The target was a Calx-beta domain-containing protein from a Candidatus Rokubacteria bacterium, possibly just one domain of it.

Target sequence: MNDDVAGNVRFSNASYAVRVSAGTATITVTRSGGSAGGVTVSYATSDGTAVASVDYGATSGTLAFGPGVNSKTFTIPLLNNGGGNRTVTLTLSNPGGGAVLGSPSVAVLTIQPN

Starting minibinder, 90 residues: MKYYYLLQIFFDSKYSDDNFSVFAILKTTKKKITKKEALKIAEKFIKYVKKKKPEEFEDYDPKNNHYNFNLFKLKKFSFKIDHFEIEIKN

A model of the two together, with the target as the first chain:
Amino acid sequence: MNDDVAGNVRFSNASYAVRVSAGTATITVTRSGGSAGGVTVSYATSDGTAVASVDYGATSGTLAFGPGVNSKTFTIPLLNNGGGNRTVTLTLSNPGGGAVLGSPSVAVLTIQPN
Amino acid sequence: MKYYYLLQIFFDSKYSDDNFSVFAILKTTKKKITKKEALKIAEKFIKYVKKKKPEEFEDYDPKNNHYNFNLFKLKKFSFKIDHFEIEIKN
């Protein structure tokens, strides 16, 4: 019975791709293996081959999942400054409310040229 | 010399998947913005957005919602998303 466990939080995919013309990348974080209580998780971007303030807006924050809430998104602003495919590393950390990190807890966003 | 920053405010609802971002381009003479200064700017911007787009906040309850903010300096100004423009004097 999943009401006894908070579950895990993870990215919906190990990789994401978005064209820079979309303006933002939407990243989904899912809760699974339990739904008891409220849980939180922190998210952050870091440079892969993409450079913050040049190719994308550095993004970090906290998502809160209330009881029974199993999916949330956050958005990363994209800057159209030319060039080819570029990557951003996405990381989940600091799970709270009894949750643990699931897999994947690190993912890659690829920003594709127009 | 003028500097441009992108401010993102991300509103997160605890009890639903309803979350959204609003963006502003900040124009300022400040070469650096401290975390404390960034928080004050974010708080003023949130008040402004609530007045300008009250319909976006009809279900907003601070007990059940929180926000994240991100502020970063722009090296090039090329931003396609709908945004507010703010000039910060001082």

The site ran across the target's strand segments Ser60 to Phe65 and Ser71 to Pro77 and into the neighboring loops. It offered backbone groups and threonine hydroxyls for hydrogen bonding, a positive charge at Lys72, and nonpolar surface at Leu63, Phe74, Pro77 and Leu79. All structures and binding effects described here came from computation, not from measurement.

Each design was compared with the template, the best design up to that point, beginning with the starting minibinder.

## Design 1: Q8S, D12L, F72A

Together, Q8S, D12L and F72A greatly decreased predicted affinity. On the binder's first strand, Gln8 had hydrogen-bonded to target Thr75, while Asp12 had bonded to the backbone of target Ala64 and formed a salt bridge with target Lys72. On the third strand, Phe72 had covered target Ser53, Tyr56, Gly57 and Pro77. All three replacements only grazed the target. Polar bonds and nonpolar packing were lost at once, so no single mutation could be blamed.

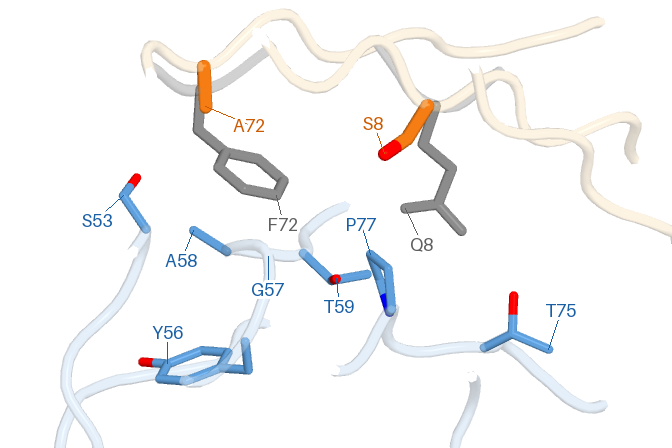
F72A and Q8S are shown near target Ser53, Tyr56, Thr75 and Pro77, with old side chains gray, new ones orange and target residues blue. Here and below, any dashes link polar atoms that lie close in one sampled model; the text goes by what most predictions agree on, which may be fewer bonds.

## Design 2: S78N

S78N left predicted affinity essentially unchanged. In a binder loop, Ser78 had rested against target Asn80 and hydrogen-bonded to its backbone. Asparagine, also small and polar, did the same and added a bond between the two backbones, with no evident benefit. The template stayed.

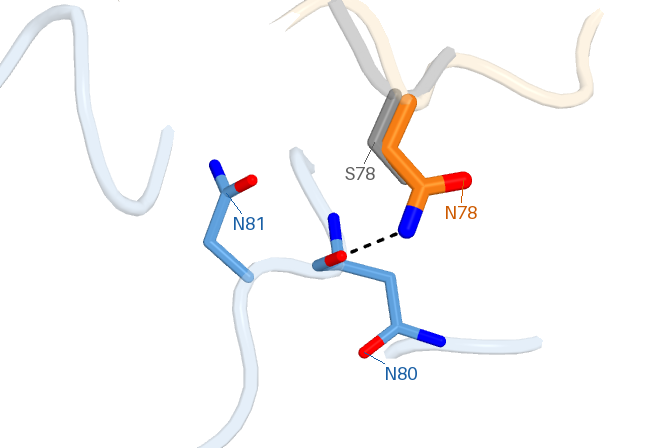
S78N is shown beside target Asn80 and Asn81.

## Design 3: F72V

The calculation was indifferent to F72V. Binder Val72 kept the phenylalanine's contact with target Ser53 and Gly57 but did not reach Tyr56 or Pro77. A smaller nonpolar side chain apparently sufficed here, though the mutation was not carried forward at this point.

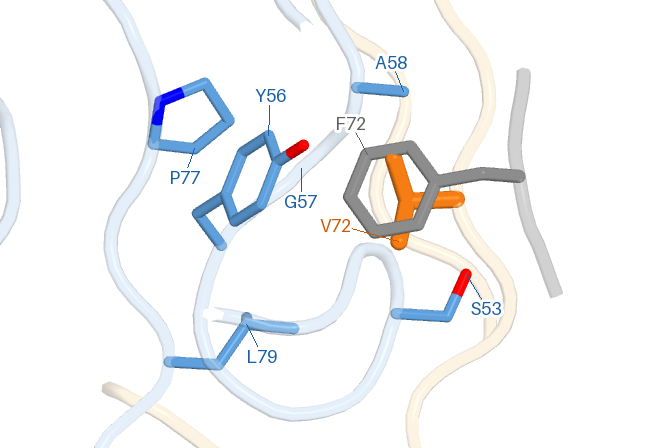
F72V is shown with target Ser53, Tyr56, Gly57 and Pro77.

## Design 4: K53Y, N70L, F72K, K76N

K53Y, N70L, F72K and K76N were strongly disfavored by the calculation. The binder could no longer be placed reliably, so only the old contacts offered clues. Binder Lys53 had made no lasting contact, and Lys76 had leaned against target Asn81. Binder Asn70 had hydrogen-bonded to target Ser60, which a leucine side chain cannot do, and F72K put a charge where an aromatic ring had lain. Either of these last two changes could have been costly.

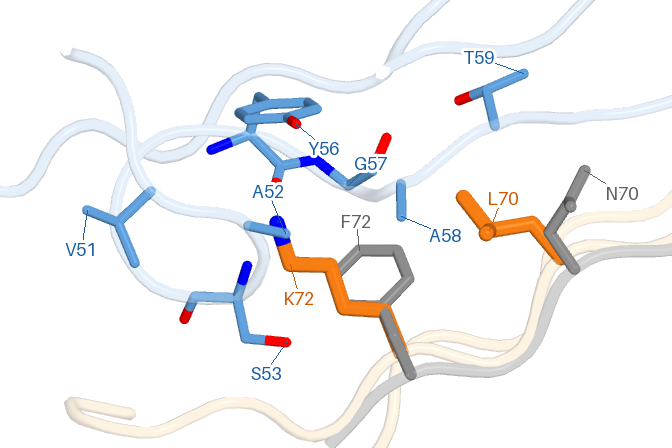
F72K and N70L are overlaid on the earlier design's pose, near target Ser53, Tyr56, Gly57 and Thr59.

## Design 5: D12W, K14Y, N68L, S78H

Combining D12W, K14Y, N68L and S78H was expected to hurt badly, and left the binding mode uncertain. Tryptophan removed the charge that had paired binder Asp12 with target Lys72, and leucine removed the amide suited to binder Asn68's bond with the backbone of target Thr62. Rings also replaced binder Lys14, beside target Gly66, and binder Ser78, beside target Asn80. Lost polar bonds and added bulk were both plausible causes.

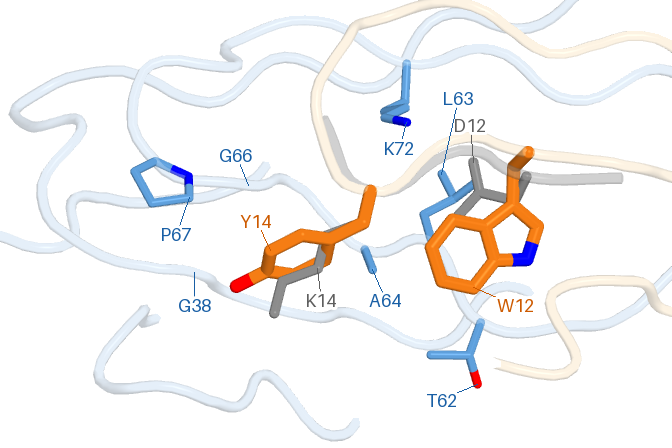
K14Y and D12W are shown near target Leu63, Ala64, Gly66 and Lys72.

## Design 6: F23Q, N70I, F72K

Predicted affinity fell sharply with F23Q, N70I and F72K, and no dependable pose emerged. Binder Phe23, on the second strand, had lain against target Thr24 and Pro77. Both rings touching Pro77 thus gave way to polar side chains, while binder position 70 lost its ability to hydrogen-bond to target Ser60. This reversal of polar and nonpolar character probably suited the surface poorly.

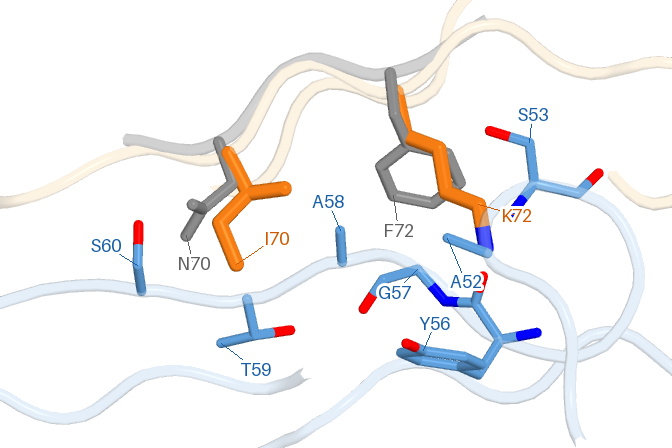
F72K and N70I are superimposed on the earlier design's pose, by target Ser53, Tyr56, Thr59 and Ser60.

## Design 7: L74Y

L74Y was expected neither to help nor to hurt. Binder Leu74, in a loop, had nestled against target Leu79, whereas tyrosine merely brushed Leu79 and Ser53. Binder Phe79 also lost contact with target Pro77. The contacts did not explain why these losses cost nothing, and the template was retained.

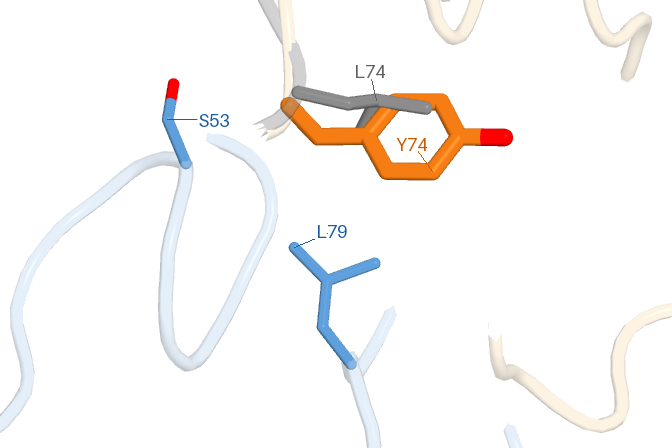
L74Y is shown next to target Ser53 and Leu79.

## Design 8: N68F, S78G, I81P

The calculation heavily disfavored N68F, S78G and I81P, giving no trustworthy arrangement of the complex. Phenylalanine could not reproduce binder Asn68's hydrogen bond to target Thr62. Glycine and proline may also have altered the binder loop, where Ser78 had met target Asn80 and Ile81 had met target Gly23, Thr24 and Pro77. These effects could not be separated.

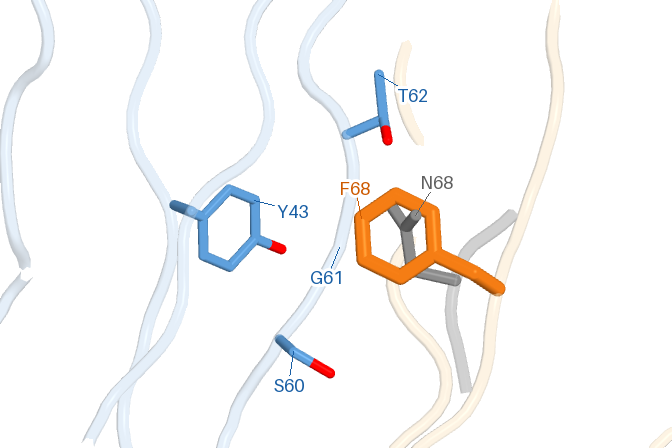
N68F is shown among target Tyr43, Ser60, Gly61 and Thr62.

## Design 9: D17S, N68K, I81Q

With D17S, N68K and I81Q, predicted affinity decreased. Binder Asp17 had only skimmed the target, and serine gained a hydrogen bond to the backbone of target Ser71. However, binder Lys68 lost the asparagine's bond to target Thr62, and binder Gln81 kept target Gly23 and Thr24 but not Pro77. Binder Gln8 also lost its bond to the side chain of target Thr75. The losses seemed to outweigh the gain.

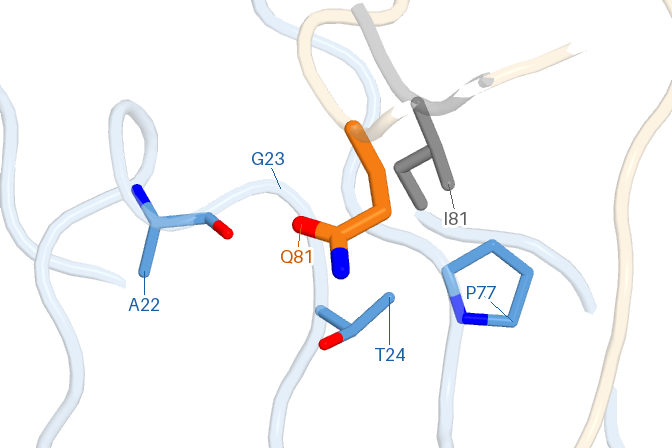
I81Q is shown near target Gly23, Thr24 and Pro77.

## Design 10: F72E

F72E alone caused a large decrease in predicted affinity, and the binder had no well-defined position. Phenylalanine and valine had both been accommodated against target Ser53 and Gly57. The likely inference was that this uncharged patch could not compensate a carboxylate for its lost water. That reading also fitted the designs containing F72K, although they carried other mutations.

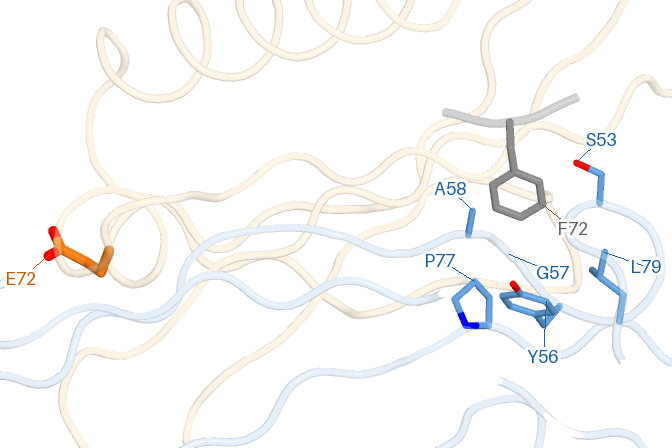
F72E is laid over the earlier design's pose, near target Ser53, Tyr56, Gly57 and Pro77.

## Design 11: F10R, N19D, F72V, S78N

The set F10R, N19D, F72V and S78N was favored by the calculation. Binder Phe10 had contacted target Leu63 and Phe74. Arginine kept Phe74 and hydrogen-bonded to the backbone of target Thr73, despite bringing a positive charge near target Lys72. Binder Asp19 gave up the asparagine's bond to Thr73 for a salt bridge with that lysine, possibly offsetting the repulsion.

Binder Val72 sat as it had in Design 3, and Asn78 added a bond to target Asn81. Each had been neutral alone, which hinted at a role for positions 10 and 19 without establishing it. All four mutations entered the template.

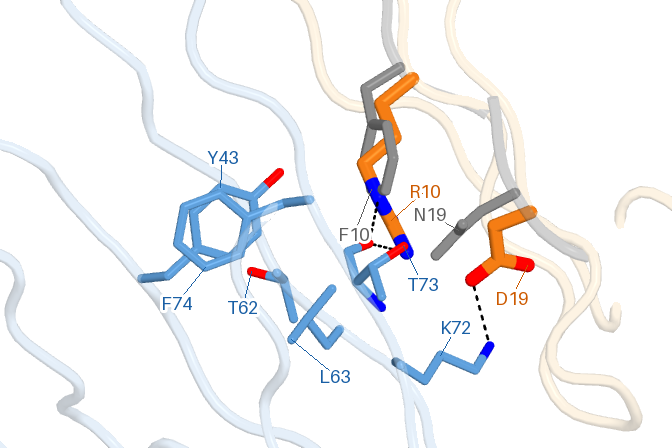
F10R and N19D are shown with target Leu63, Lys72, Thr73 and Phe74.

## Design 12: E43K, E55K, I81G

E43K, E55K and I81G together increased predicted affinity. Binder positions 43, in a helix, and 55, in a loop, had no persistent target contact before or after. Glycine gave up binder Ile81's packing against target Gly23 and Thr24. Elsewhere, binder Asp12, Phe23 and Asn78 gained contact with target Ala64, Thr75 and Leu79, respectively. The binder may have settled more closely, but the contacts did not reveal which mutation mattered. This design became the template.

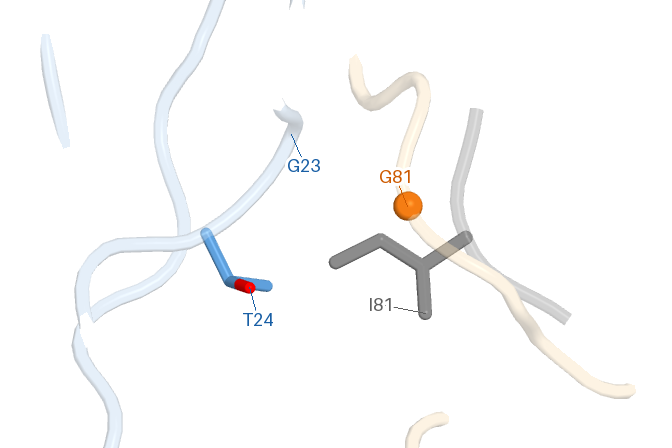
I81G is shown beside target Gly23 and Thr24.

## Design 13: L74Y

On this template, L74Y was expected to hurt. Both leucine and tyrosine lay against target Leu79, so the contacts offered no explanation. The same mutation had been neutral in Design 7, suggesting that its effect depended on the rest of the binder. Leucine was kept.

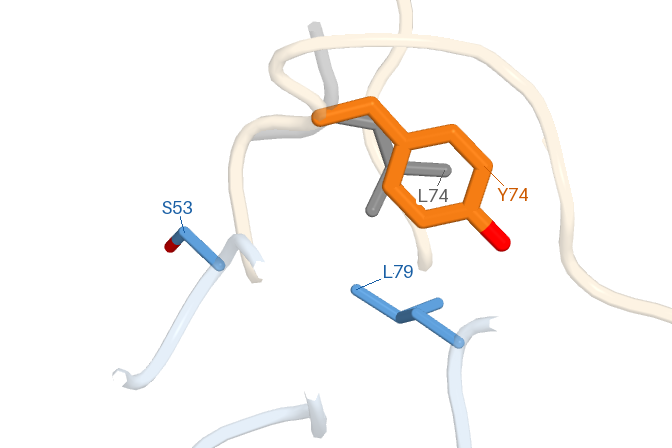
L74Y is shown with target Ser53 and Leu79.

## Design 14: F79Q

F79Q was disfavored by the calculation. In its loop, binder Phe79 had bridged target Thr24, Pro77 and Leu79, whereas glutamine lay against target Asn80 instead. The pose shifted: binder Gln8 moved its hydrogen bonding from target Thr75 to Ala58 and Thr59, and binder Asp12 lost its bond to target Ala64. The ring had probably anchored the binder on this largely nonpolar patch, and it stayed in the template.

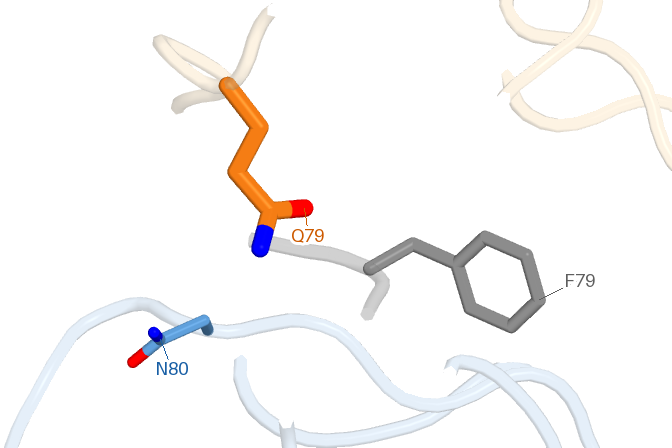
F79Q is shown near target Asn80, with the old binder superimposed on the new pose.

## Design 15: F23Y

Predicted affinity held steady with F23Y. Binder Tyr23 preserved the ring's contact with target Thr24 and Pro77 and now hydrogen-bonded to target Thr75, as did binder Gln8's side chain. New hydrogen bonds often do little more than replace those made with water, which may have been the case here. The mutation was not kept.

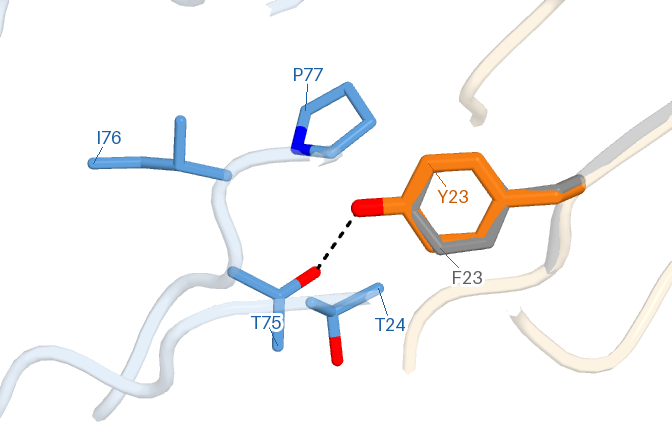
F23Y is shown by target Thr24, Thr75 and Pro77.

## Design 16: S13L

S13L was expected to help. This binder loop residue hydrogen-bonded to target Lys72 through its backbone, as either serine or leucine. Neighboring binder Asp12 regained contact with target Leu63. Leucine made no new contact of its own, so it may have acted indirectly by shaping the loop. It joined the template.

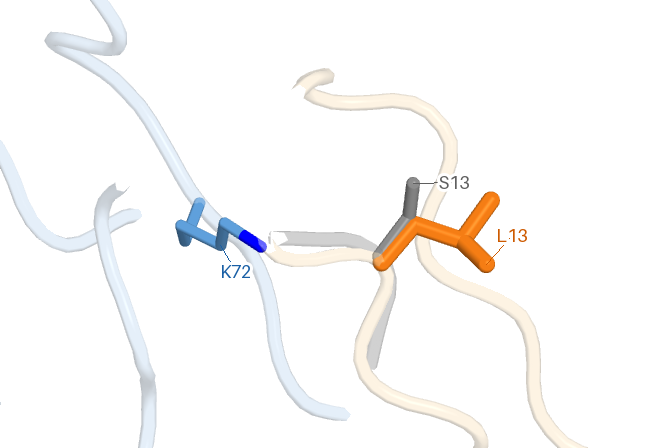
S13L is shown next to target Lys72.

## The final design

Design 16 was the best overall, with a confidently modelled interface and a predicted affinity far above that of the start. It carried F10R, S13L, N19D, E43K, E55K, F72V, S78N and I81G.

Final sequence: MKYYYLLQIRFDLKYSDDDFSVFAILKTTKKKITKKEALKIAKKFIKYVKKKKPKEFEDYDPKNNHYNFNLVKLKKFNFKGDHFEIEIKN

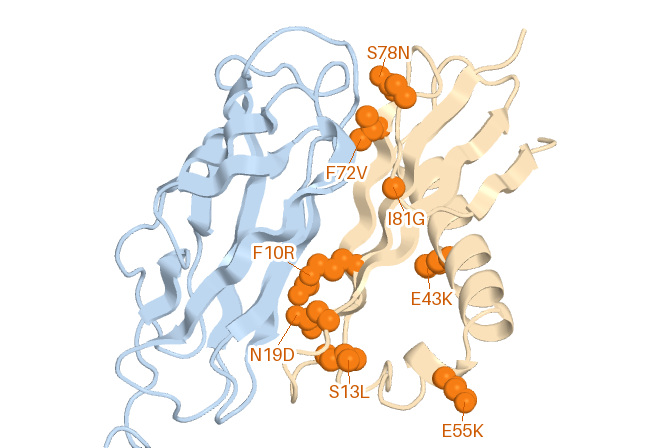
The whole final complex is shown with the target pale blue, the binder pale orange and side chains differing from the start as orange spheres.

## What this target wanted

The predictions favored a binder that paired hydrogen bonds along the target's strands with nonpolar cover around target Pro77 and Leu79. On the polar side, binder Asp12 and Asp19 supplied negative charges for target Lys72. Binder Gln8, Arg10, Asn68 and Asn70 bonded to the target backbone at Thr75, Thr73, Thr62 and Ser60, respectively. Every design that replaced Asp12, Asn68 or Asn70 was disfavored, though always with other mutations present.

On the nonpolar side, the calculation preferred phenylalanine at binder position 79, accepted either phenylalanine or tyrosine at 23 and phenylalanine or valine at 72, and leaned toward leucine at 74. It also favored leucine over serine at 13, while 81 needed no large side chain. The clearest things to avoid were a charge at binder position 72, particularly glutamate, and the loss of the ring at 79 to a polar side chain.